Engineer: The target is the four-carbon acid sugar kinase N-terminal domain-containing protein from Comamonadaceae.

Target sequence: MSFSDRRWRILADDLTGALDTAAAFCGRGDVPVYLAPPSVFGVGPVEAVATGTRDLALGGMAAMLQACLPWFTGPGHRAFKKVDSLLRGNSLAEVAWLLRHGGFDGVVFAPAFPAQGRFTRNGHHWVGQPHAPGVPTDAIRLPDAFASLGLAVHLCQPPDGLPSGGVLMPDVTSDADLARLASLASAIDADRWLWCGSAGLAWALARQAEHAPLAGGGSSPGLTHLVTASRHPVLRGQLQRLEATGVRCEDLASPHPLPAEAAEAALREHTRRLVATLPRPDNLVVVGGDTLLALCRAAGVQGLQAGPGPRGGWGAARLQGGVWHGVTCYSRSGAFGAPDDLSALLATLTVTSTEKEHTA

Starting minibinder sequence: GESDAERIARLSAEYRRFLRERFQGYDPADEEEGDGANDGQKNDLLEELALSLSDDDAELLDQHMRYVRLKRQKKAFNKLE

Backbone model:
């Protein structure tokens, strides 16, 4: 079986990461994104799970990852673990756990995403420019972090192959570096290696495996709901510009930040009320992965079918199951975008309510 | 003037004050001894504070907080095994 015929299994610690990674691999059809460990394995070339493990206690993380292993591993699969490009939460612990318990020979670790200003050099992970003046010397040295988790690190990319084991983490300061690293995945025996990294690594791997889409996604006007609970100032600014246009936002944000348990409970209650009161839309725009997950749960959604997104870095997927089955969803983190970026997307999706026919 | 260590101390103190004002139930010990459950909400507040900082100061504080939290995670992971 050639490298391009291998099935890809993707783990991401949150839903937006799962959608971003799935978008790289959707050139041969939509990618199922599951919200829980699958009990029935699909036969498609690519599947993903959003584990929700980023900020769980490590016991809960381990239990969720254990439940995913039968689906995630196996002969003929390539395993990709999406990590946060800022290495937040359980990022390194998840890699270490998967390497120890997943039967992998080693892990290729490339959290860099040069197109988004994330680099790896000399065992350090940098945000911004690779050699920016004044970057502190107390930035994390990743070989030391992995060593404290029991894993040896190779900093030099081998010229023609994978090392015998451990963590391979060469310098990545350009997309060319990512492409060179991804070329190691063409060897059949590389299917015993775990591939960990950013969406940048995912795109490089998907292009090498001929799974990458050739064009971005479109959008279609229809009844559209905009929902967020994000408190990010970037998003709040985008929402203020929407008020001038008259487009309504279902704003679920609390007035003040809450502890995680209280925030989750409030979001669950608000999304339940929202799903019970809003008509089923054609399009759902959700800013924030936690908000999207809560809406999916409230609507009884079992998974998402991810496809190529429209311009502006929006993840796009159709909802599967529940009362909003078949709804097209657009989602992104609330931390990015120009002030008019949200209004630009909505201009492609909305119709006036008077244009949508009612049966008498 | 100001050394990187002095900048980290100043920025960390500003961040702790910001958390105490804005985050219900803030416990400074959580950064070294906690389970990380509230790191997401604290990161959101860090992003909010970062808008009032220079790009260089925001980057320095972000990297320092990631370092602190990884040290905490090392302890917890060793207990897991």
């Amino acid at each position: 079986m050639s490298f391009s015929d291998r099935r890809w299994r993707i783990l991401a610690d949150d839903l937006t990461g799962a959608l971003d990674t799935a978008a790289a691999f959707c050139g041969r059809g939509d990618v199922p994104v599951y919200l829980a460990p699958p009990s029935v394995f699909g036969v498609g070339p690519v599947e993903a799970v959003a584990t929700g493990t980023r900020d769980l206690a490590l016991g809960g993380m381990a239990a969720m990852l254990q439940a995913c292993l039968p689906w995630f591993t196996g002969p003929g699969h390539r395993a990709f673990k999406k990590v946060d490009s800022l290495l937040r939460g359980n990022s390194l612990a998840e890699v270490a756990w998967l390497l120890r318990h997943g039967g992998f020979d080693g892990v290729v670790f490339a959290p860099a995403f040069p197109a988004q200003g994330r680099f790896t050099r000399n065992g350090h992970h940098w945000v911004g420019q690779p050699h920016a003046p004044g970057v502190p010397t107390d930035a994390i040295r990743l070989p030391d972090a992995f060593a404290s988790l029991g894993l040896a690190v190779h900093l030099c990319q081998p010229p023609d192959g994978l090392p015998s084991g451990g963590v391979l983490m060469p310098d990545v300061t350009s997309d060319a570096d990512l492409a060179r690293l991804a070329s190691l995945a063409s060897a059949i025996d590389a299917d015993r290696w775990l591939w960990c990294g950013s969406a940048g690594l995912a795109w490089a791997l998907a292009r090498q495996a001929e799974h990458a889409p050739l064009a971005g996604g479109g959008s279609s006007p229809g009844l559209t709901h905009l929902v967020t609970a994000s408190r990010h100032p970037v998003l709040r600014g985008q929402l203020q510009r929407l008020e001038a246009t008259g487009v309504r936002c279902e704003d679920l944000a609390s007035p003040h930040p809450l502890p995680a348990e209280a925030a989750e409970a409030a979001l669950r209650e608000h999304t339940r009320r929202l799903v019970a009161t809003l008509p089923r839309p054609d399009n759902l725009v959700v800013v924030g992965g936690d908000t999207l997950l809560a809406l999916c749960r409230a609507a009884g959604v079992q998974g998402l079918q991810a496809g190529p997104g429209p311009r502006g870095g929006w993840g796009a997927a159709r909802l599967q199951g529940g009362v909003w089955h078949g709804v097209t969803c657009y989602s992104r983190s609330g931390a990015f975008g120009a002030p008019d970026d949200l209004s630009a997307l909505l201009a492609t999706l909305t119709v006036t309510s008077t244009e949508k026919e009612h049966t008498a | 003037g100001e050394s990187d260590a002095e900048r980290i101390a100043r920025l960390s103190a500003e961040y702790r004050r910001f958390l105490r004002e804005r985050f219900q139930g803030y416990d400074p010990a959580d950064e070294e001894e906690g389970d990380g459950a509230n790191d997401g909400q604290k990161n959101d507040l860090l992003e909010e504070l970062a808008l009032s900082l220079s790009d260089d100061d925001a980057e320095l504080l972000d990297q320092h907080m990631r370092y602190v939290r990884l040290k905490r995670q090392k302890k917890a992971f060793n207990k897991l095994e």

Analyst: All the structures and binding outcomes here are computed predictions, not assay measurements.

Engineer: The first mutant is R22F/G36H/L51V. The binder's Arg22 in helix 1 and Gly36 in a loop graze target Pro257 and Asp55, respectively, while Leu51 in helix 3 rests on target Pro233. For binding, is this an upgrade or a downgrade?

Analyst: A predicted downgrade, so the starting design remains the parent sequence. No reliable bound arrangement emerges, which leaves the responsible substitution unclear.

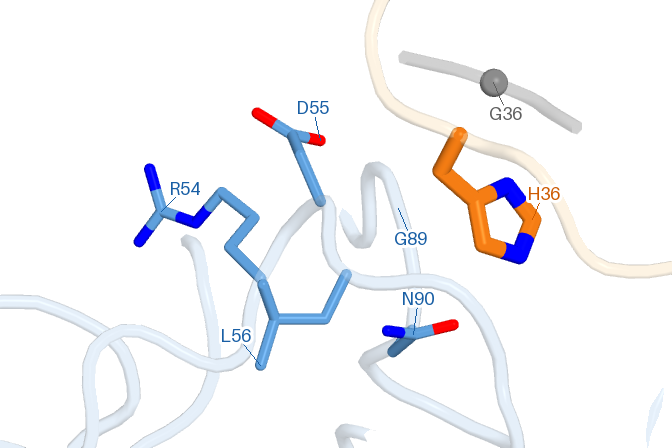
G36H is shown with the old residue in gray, the new in orange, and target residues, including Asp55 and Asn90, in blue. Throughout, dashed lines are the polar contacts of just the one model drawn; a bond that most other predictions lack is treated as absent in the text.

Engineer: In the binder, Arg7 in helix 1 has no stable contact, loop residue Phe23 lies against target Leu258 and Pro259, and Leu60 in helix 4 meets target Pro136. Will R7T/F23I/L60A let it engage the target more strongly?

Analyst: No, less strongly, according to the prediction. Its placement is uncertain, though shrinking two hydrophobic contact residues may cost packing.

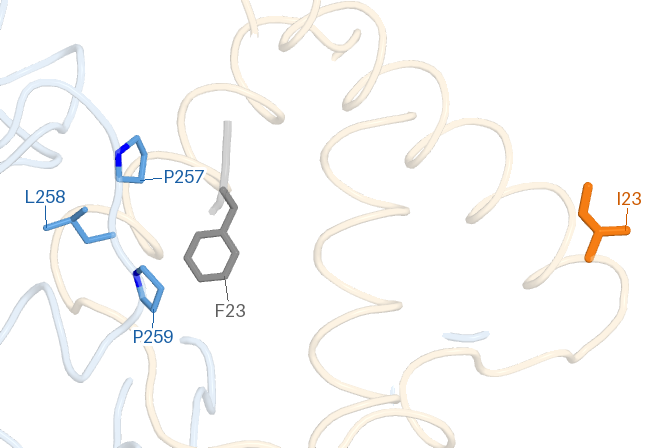
F23I is overlaid on the parent's pose beside target Pro257, Leu258 and Pro259.

Engineer: Binder Leu70 in helix 4 sits against target Leu92 and Ile140. How does L70Y affect the thermodynamic favourability of binding?

Analyst: It goes up in the model, and this mutant becomes the parent sequence. Tyr70 contacts target Ala139, Ile140 and Ala145 and hydrogen-bonds to Ser148. The larger ring probably covers this mostly nonpolar patch better.

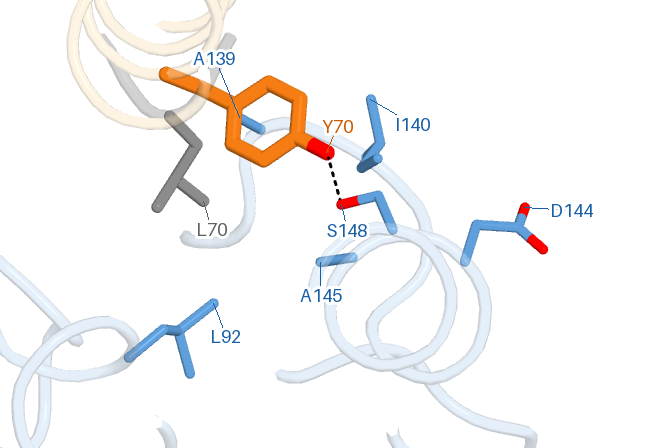
L70Y is shown with target Leu92, Ile140, Ala145 and Ser148.

Engineer: R22L/L45E/L51M changes binder Arg22, which skims target Pro257, and helix 3 residues Leu45 and Leu51, which lean on target Pro257 and Pro233. Upgrade or downgrade?

Analyst: A large predicted downgrade, with no dependable pose. Placing charged glutamate against a proline ring could be costly, but that substitution is not isolated.

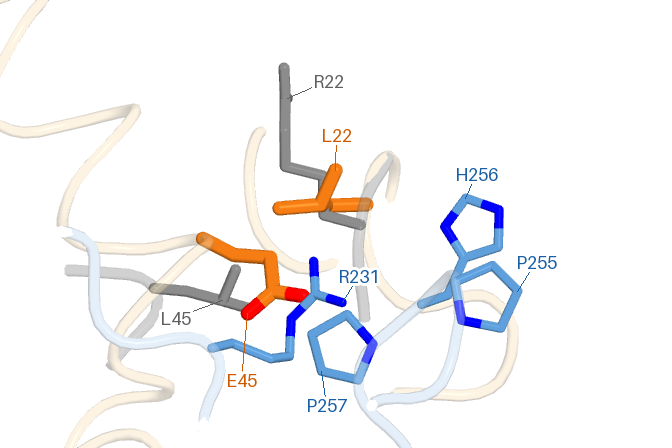
R22L/L45E is superimposed on the parent's pose near target Arg231 and Pro257.

Engineer: Binder loop residue Ala37 brushes target Asp55 and Ala260, Leu51 meets target Pro233, and Tyr70 covers the patch around target Ile140. Will A37S/L51P/Y70T strengthen engagement?

Analyst: No, computed binding is far weaker, and the binder cannot be placed with confidence. Proline may disrupt helix 3, and threonine may be too small to replace the ring.

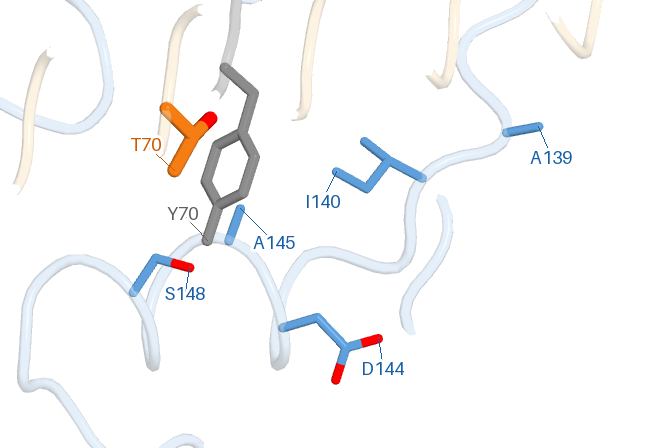
Y70T appears with target Ala139, Ile140, Ala145 and Ser148.

Engineer: Binder Asp62 in helix 4 only just reaches target Pro136. What does D62R do to the favourability of binding?

Analyst: Predicted favourability rises sharply, and D62R joins the parent sequence. Arg62 merely grazes target Val127, but binder Glu59 now lies against target Trp126 and Val127, hydrogen-bonding to the latter's backbone. Contacts with target Ala57 and Ala62 drop away. The charge reversal may help indirectly by changing how the helix settles, since arginine's own contact explains little.

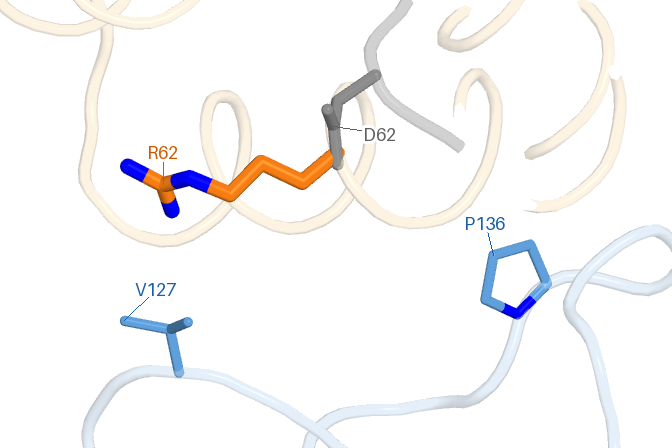
D62R is shown with target Val127 and Pro136.

Engineer: Binder Phe23 spans target Pro257 to Pro259, and Asn38 in helix 3 hydrogen-bonds to the backbone of target Ala260. Is F23L/N38L an upgrade or a downgrade?

Analyst: A steep downgrade in the prediction, without a trustworthy pose. Leucine's side chain can supply neither that hydrogen bond nor an aromatic face for the prolines, so either loss could matter.

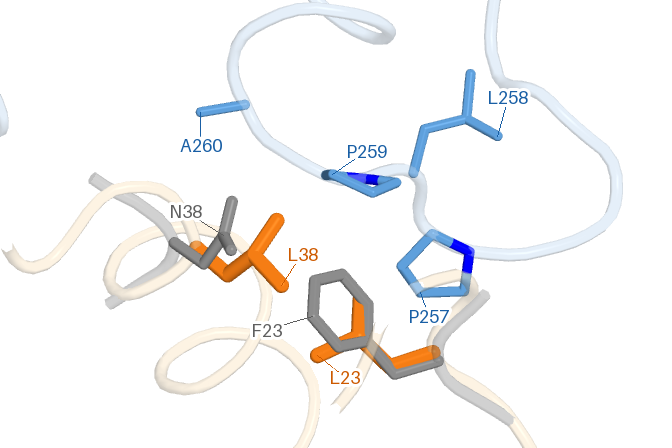
F23L/N38L is laid over the parent's pose beside target Pro257 through Ala260.

Engineer: Binder Lys74 in helix 4 lightly touches target Ser148. Will K74Y make the binder hold on more strongly?

Analyst: No, it is expected to bind much less strongly. Tyr74 presses against target Ser148 and Leu149, but earlier residues of the helix lose packing with target Pro136 and hydrogen bonds to His125 and Asp138. Bulk here may lever that stretch away.

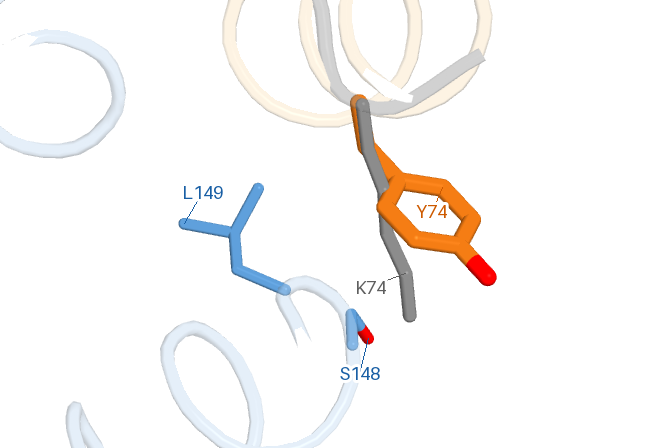
K74Y is shown beside target Ser148 and Leu149.

Engineer: In binder helix 4, Tyr67 covers target Asp138, Ala139 and Ile140, while Phe77 meets target Ala96, Trp97 and Arg100. How does Y67T/F77M affect favourability?

Analyst: It falls a long way in the model. Thr67 has no lasting contact, and Met77 keeps target Ala96 but shifts to Leu92, Ala145 and Leu149. Hydrogen bonds to the target backbone form elsewhere, yet binder Glu59 lets go of target Trp126 and Val127. The helix seems to settle differently, and either substitution could be responsible.

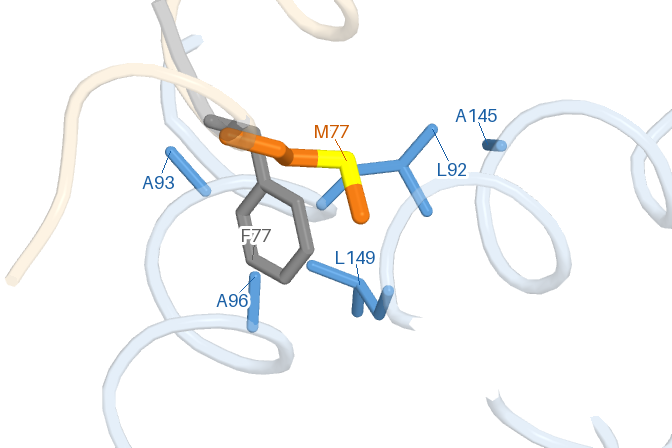
F77M is shown near target Leu92, Ala96 and Leu149, with the parent binder overlaid on the mutant's pose.

Engineer: F23Y/Y67Q changes the binder's rings lying on target Pro257 to Pro259 and Asp138 to Ile140, respectively. Upgrade or downgrade?

Analyst: A large computed downgrade. Tyr23 keeps the same partners, but Gln67 scarcely reaches target Ala139, and nearby binder residues lose contacts with target Pro136, Asp138 and Ile140. A looser hold on that loop is plausible, though the added hydroxyl at position 23 may also cost something.

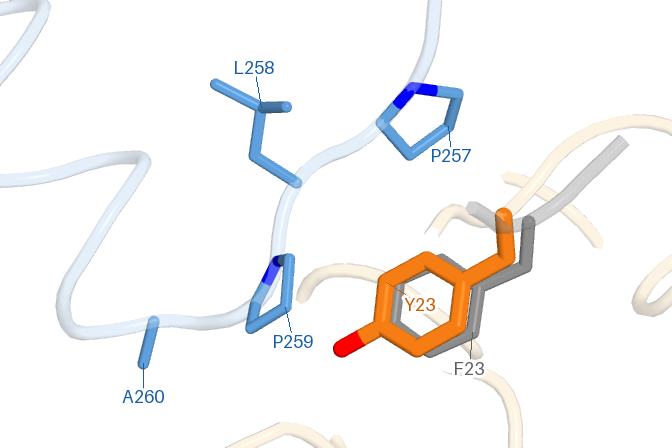
F23Y appears alongside target Pro257 through Ala260.

Engineer: In binder helix 4, Glu59 contacts target Trp126 and Val127, Tyr67 covers target Asp138 to Ile140, and Tyr70 now sits on target Leu92, Ile140 and Ala145. Will E59D/Y67A/Y70F engage the target more strongly?

Analyst: Yes, more strongly by prediction, and all three enter the parent sequence. Asp59 meets target Val135, Ala67 has no steady partner, and Phe70 adds target Leu149. Binder Gln63 trades its hydrogen bond to the target's His125 backbone for one to Pro136, while binder Leu60 and His64 lose contacts. Phenylalanine may suit the hydrophobic patch, but no single substitution can take the credit. Evidently neither tyrosine is essential in this combination.

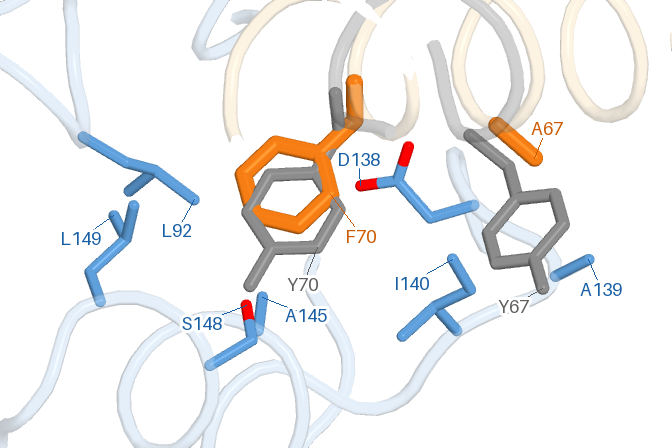
Y67A/Y70F is shown with target Leu92, Asp138, Ile140, Ala145 and Leu149.

Engineer: Binder Phe23 still spans target Pro257 to Pro259, and Phe70 touches target Leu92, Ile140, Ala145 and Leu149. Is F23Y/F70V an upgrade or a downgrade?

Analyst: A major downgrade, as modelled. Val70 no longer reaches target Leu92 or Leu149, Tyr23 loses target Pro259, and binder Arg66 releases target Thr137. Valine probably underfills the patch, although its effect cannot be separated from the tyrosine's.

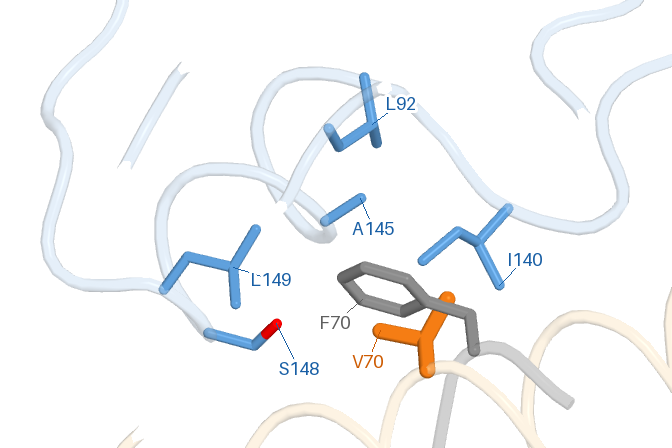
F70V is shown among target Leu92, Ile140, Ala145 and Leu149.

Engineer: Binder Gln41 in helix 3 rests on target Ala260. How is the favourability of binding affected by Q41I?

Analyst: It is essentially unaffected in the prediction, so the parent sequence stays. Ile41 meets target Pro259 while binder Asn38 stops packing there, which may amount to an even trade.

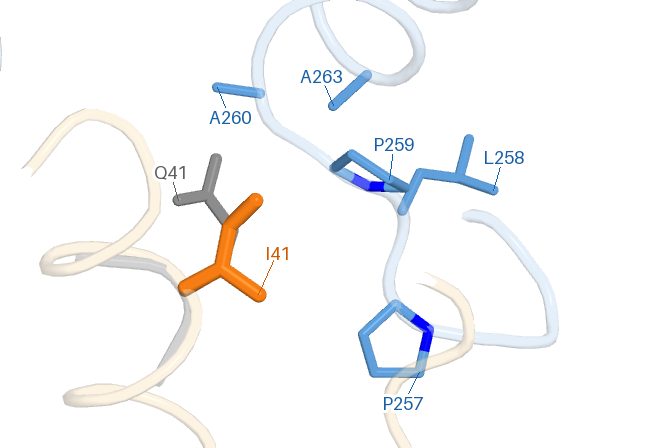
Q41I appears with target Pro259, Ala260 and Ala263.

Engineer: Binder Asp44 in helix 3 grazes target His232, and Lys74 now lies against target Ser148. Will D44Y/K74A let the binder engage more strongly?

Analyst: Yes, predicted binding is stronger, and both join the parent sequence. Tyr44 has no consistent contact, and Ala74 only brushes target Ser148 and Leu149. Binder Gln63 gains a backbone-to-backbone hydrogen bond with target Ala139, and binder Arg66 settles against target Asp138, although some contacts go, including a salt bridge to target Arg231. A small residue at 74 may let helix 4 seat better, consistent with the K74Y result, but D44Y could contribute too.

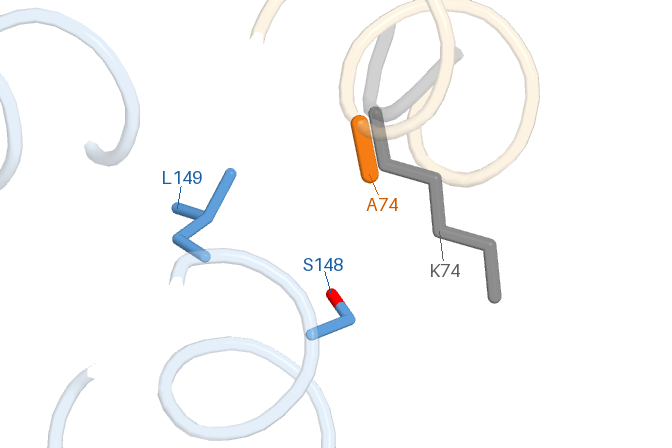
K74A is shown next to target Ser148 and Leu149.

Engineer: Binder Arg22 skims target Pro257, while Phe77 nestles among target Ala93, Ala96, Trp97, Arg100 and Leu149. What happens to favourability with R22K/F77L?

Analyst: It goes down in the model. Lys22 makes the same glancing contact, but Leu77 retains only target Ala93 and Arg100. Lost ring packing is the likelier cause, despite a new hydrogen bond from binder Asn78 to target Arg100.

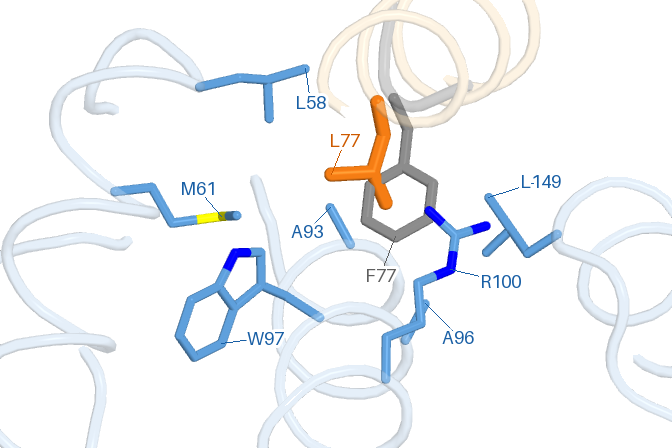
F77L is shown with target Ala93, Ala96, Trp97, Arg100 and Leu149.

Engineer: Which design ranks best overall?

Analyst: The one carrying D44Y/E59D/D62R/Y67A/L70F/K74A. Its predicted binding is far better than the start's, with a confidently modelled interface.

Its sequence: GESDAERIARLSAEYRRFLRERFQGYDPADEEEGDGANDGQKNYLLEELALSLSDDDADLLRQHMRAVRFKRQAKAFNKLE

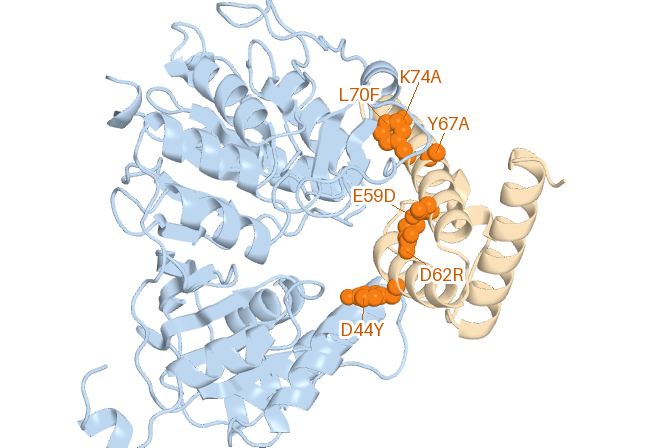
The whole complex shows the target in pale blue and the binder in pale orange, with side chains changed from the start as orange spheres.

Engineer: What does this target want from a binder?

Analyst: The predictions favour aromatic rings on binder helix 4: Phe70 against target Leu92, Ala145 and Leu149, and Phe77 against target Ala93, Ala96, Trp97, Arg100 and Leu149. Around them, binder Gln63, Arg66 and Gln73 hydrogen-bond to target loops, and Glu81 forms a salt bridge with target Arg100. Arginine is preferred to aspartate at binder position 62, while alanines at 67 and 74 have support only in combination with other substitutions.

At the target's Pro257 to Ala260 stretch, the predictions favour keeping the binder's aromatic Phe23, hydrogen-bonding Asn38 and hydrophobic Leu45, though none is varied alone. They argue against a bulky tyrosine at binder position 74 and, on evidence mostly from combined substitutions, against replacing the rings at 23, 70 or 77 with smaller side chains.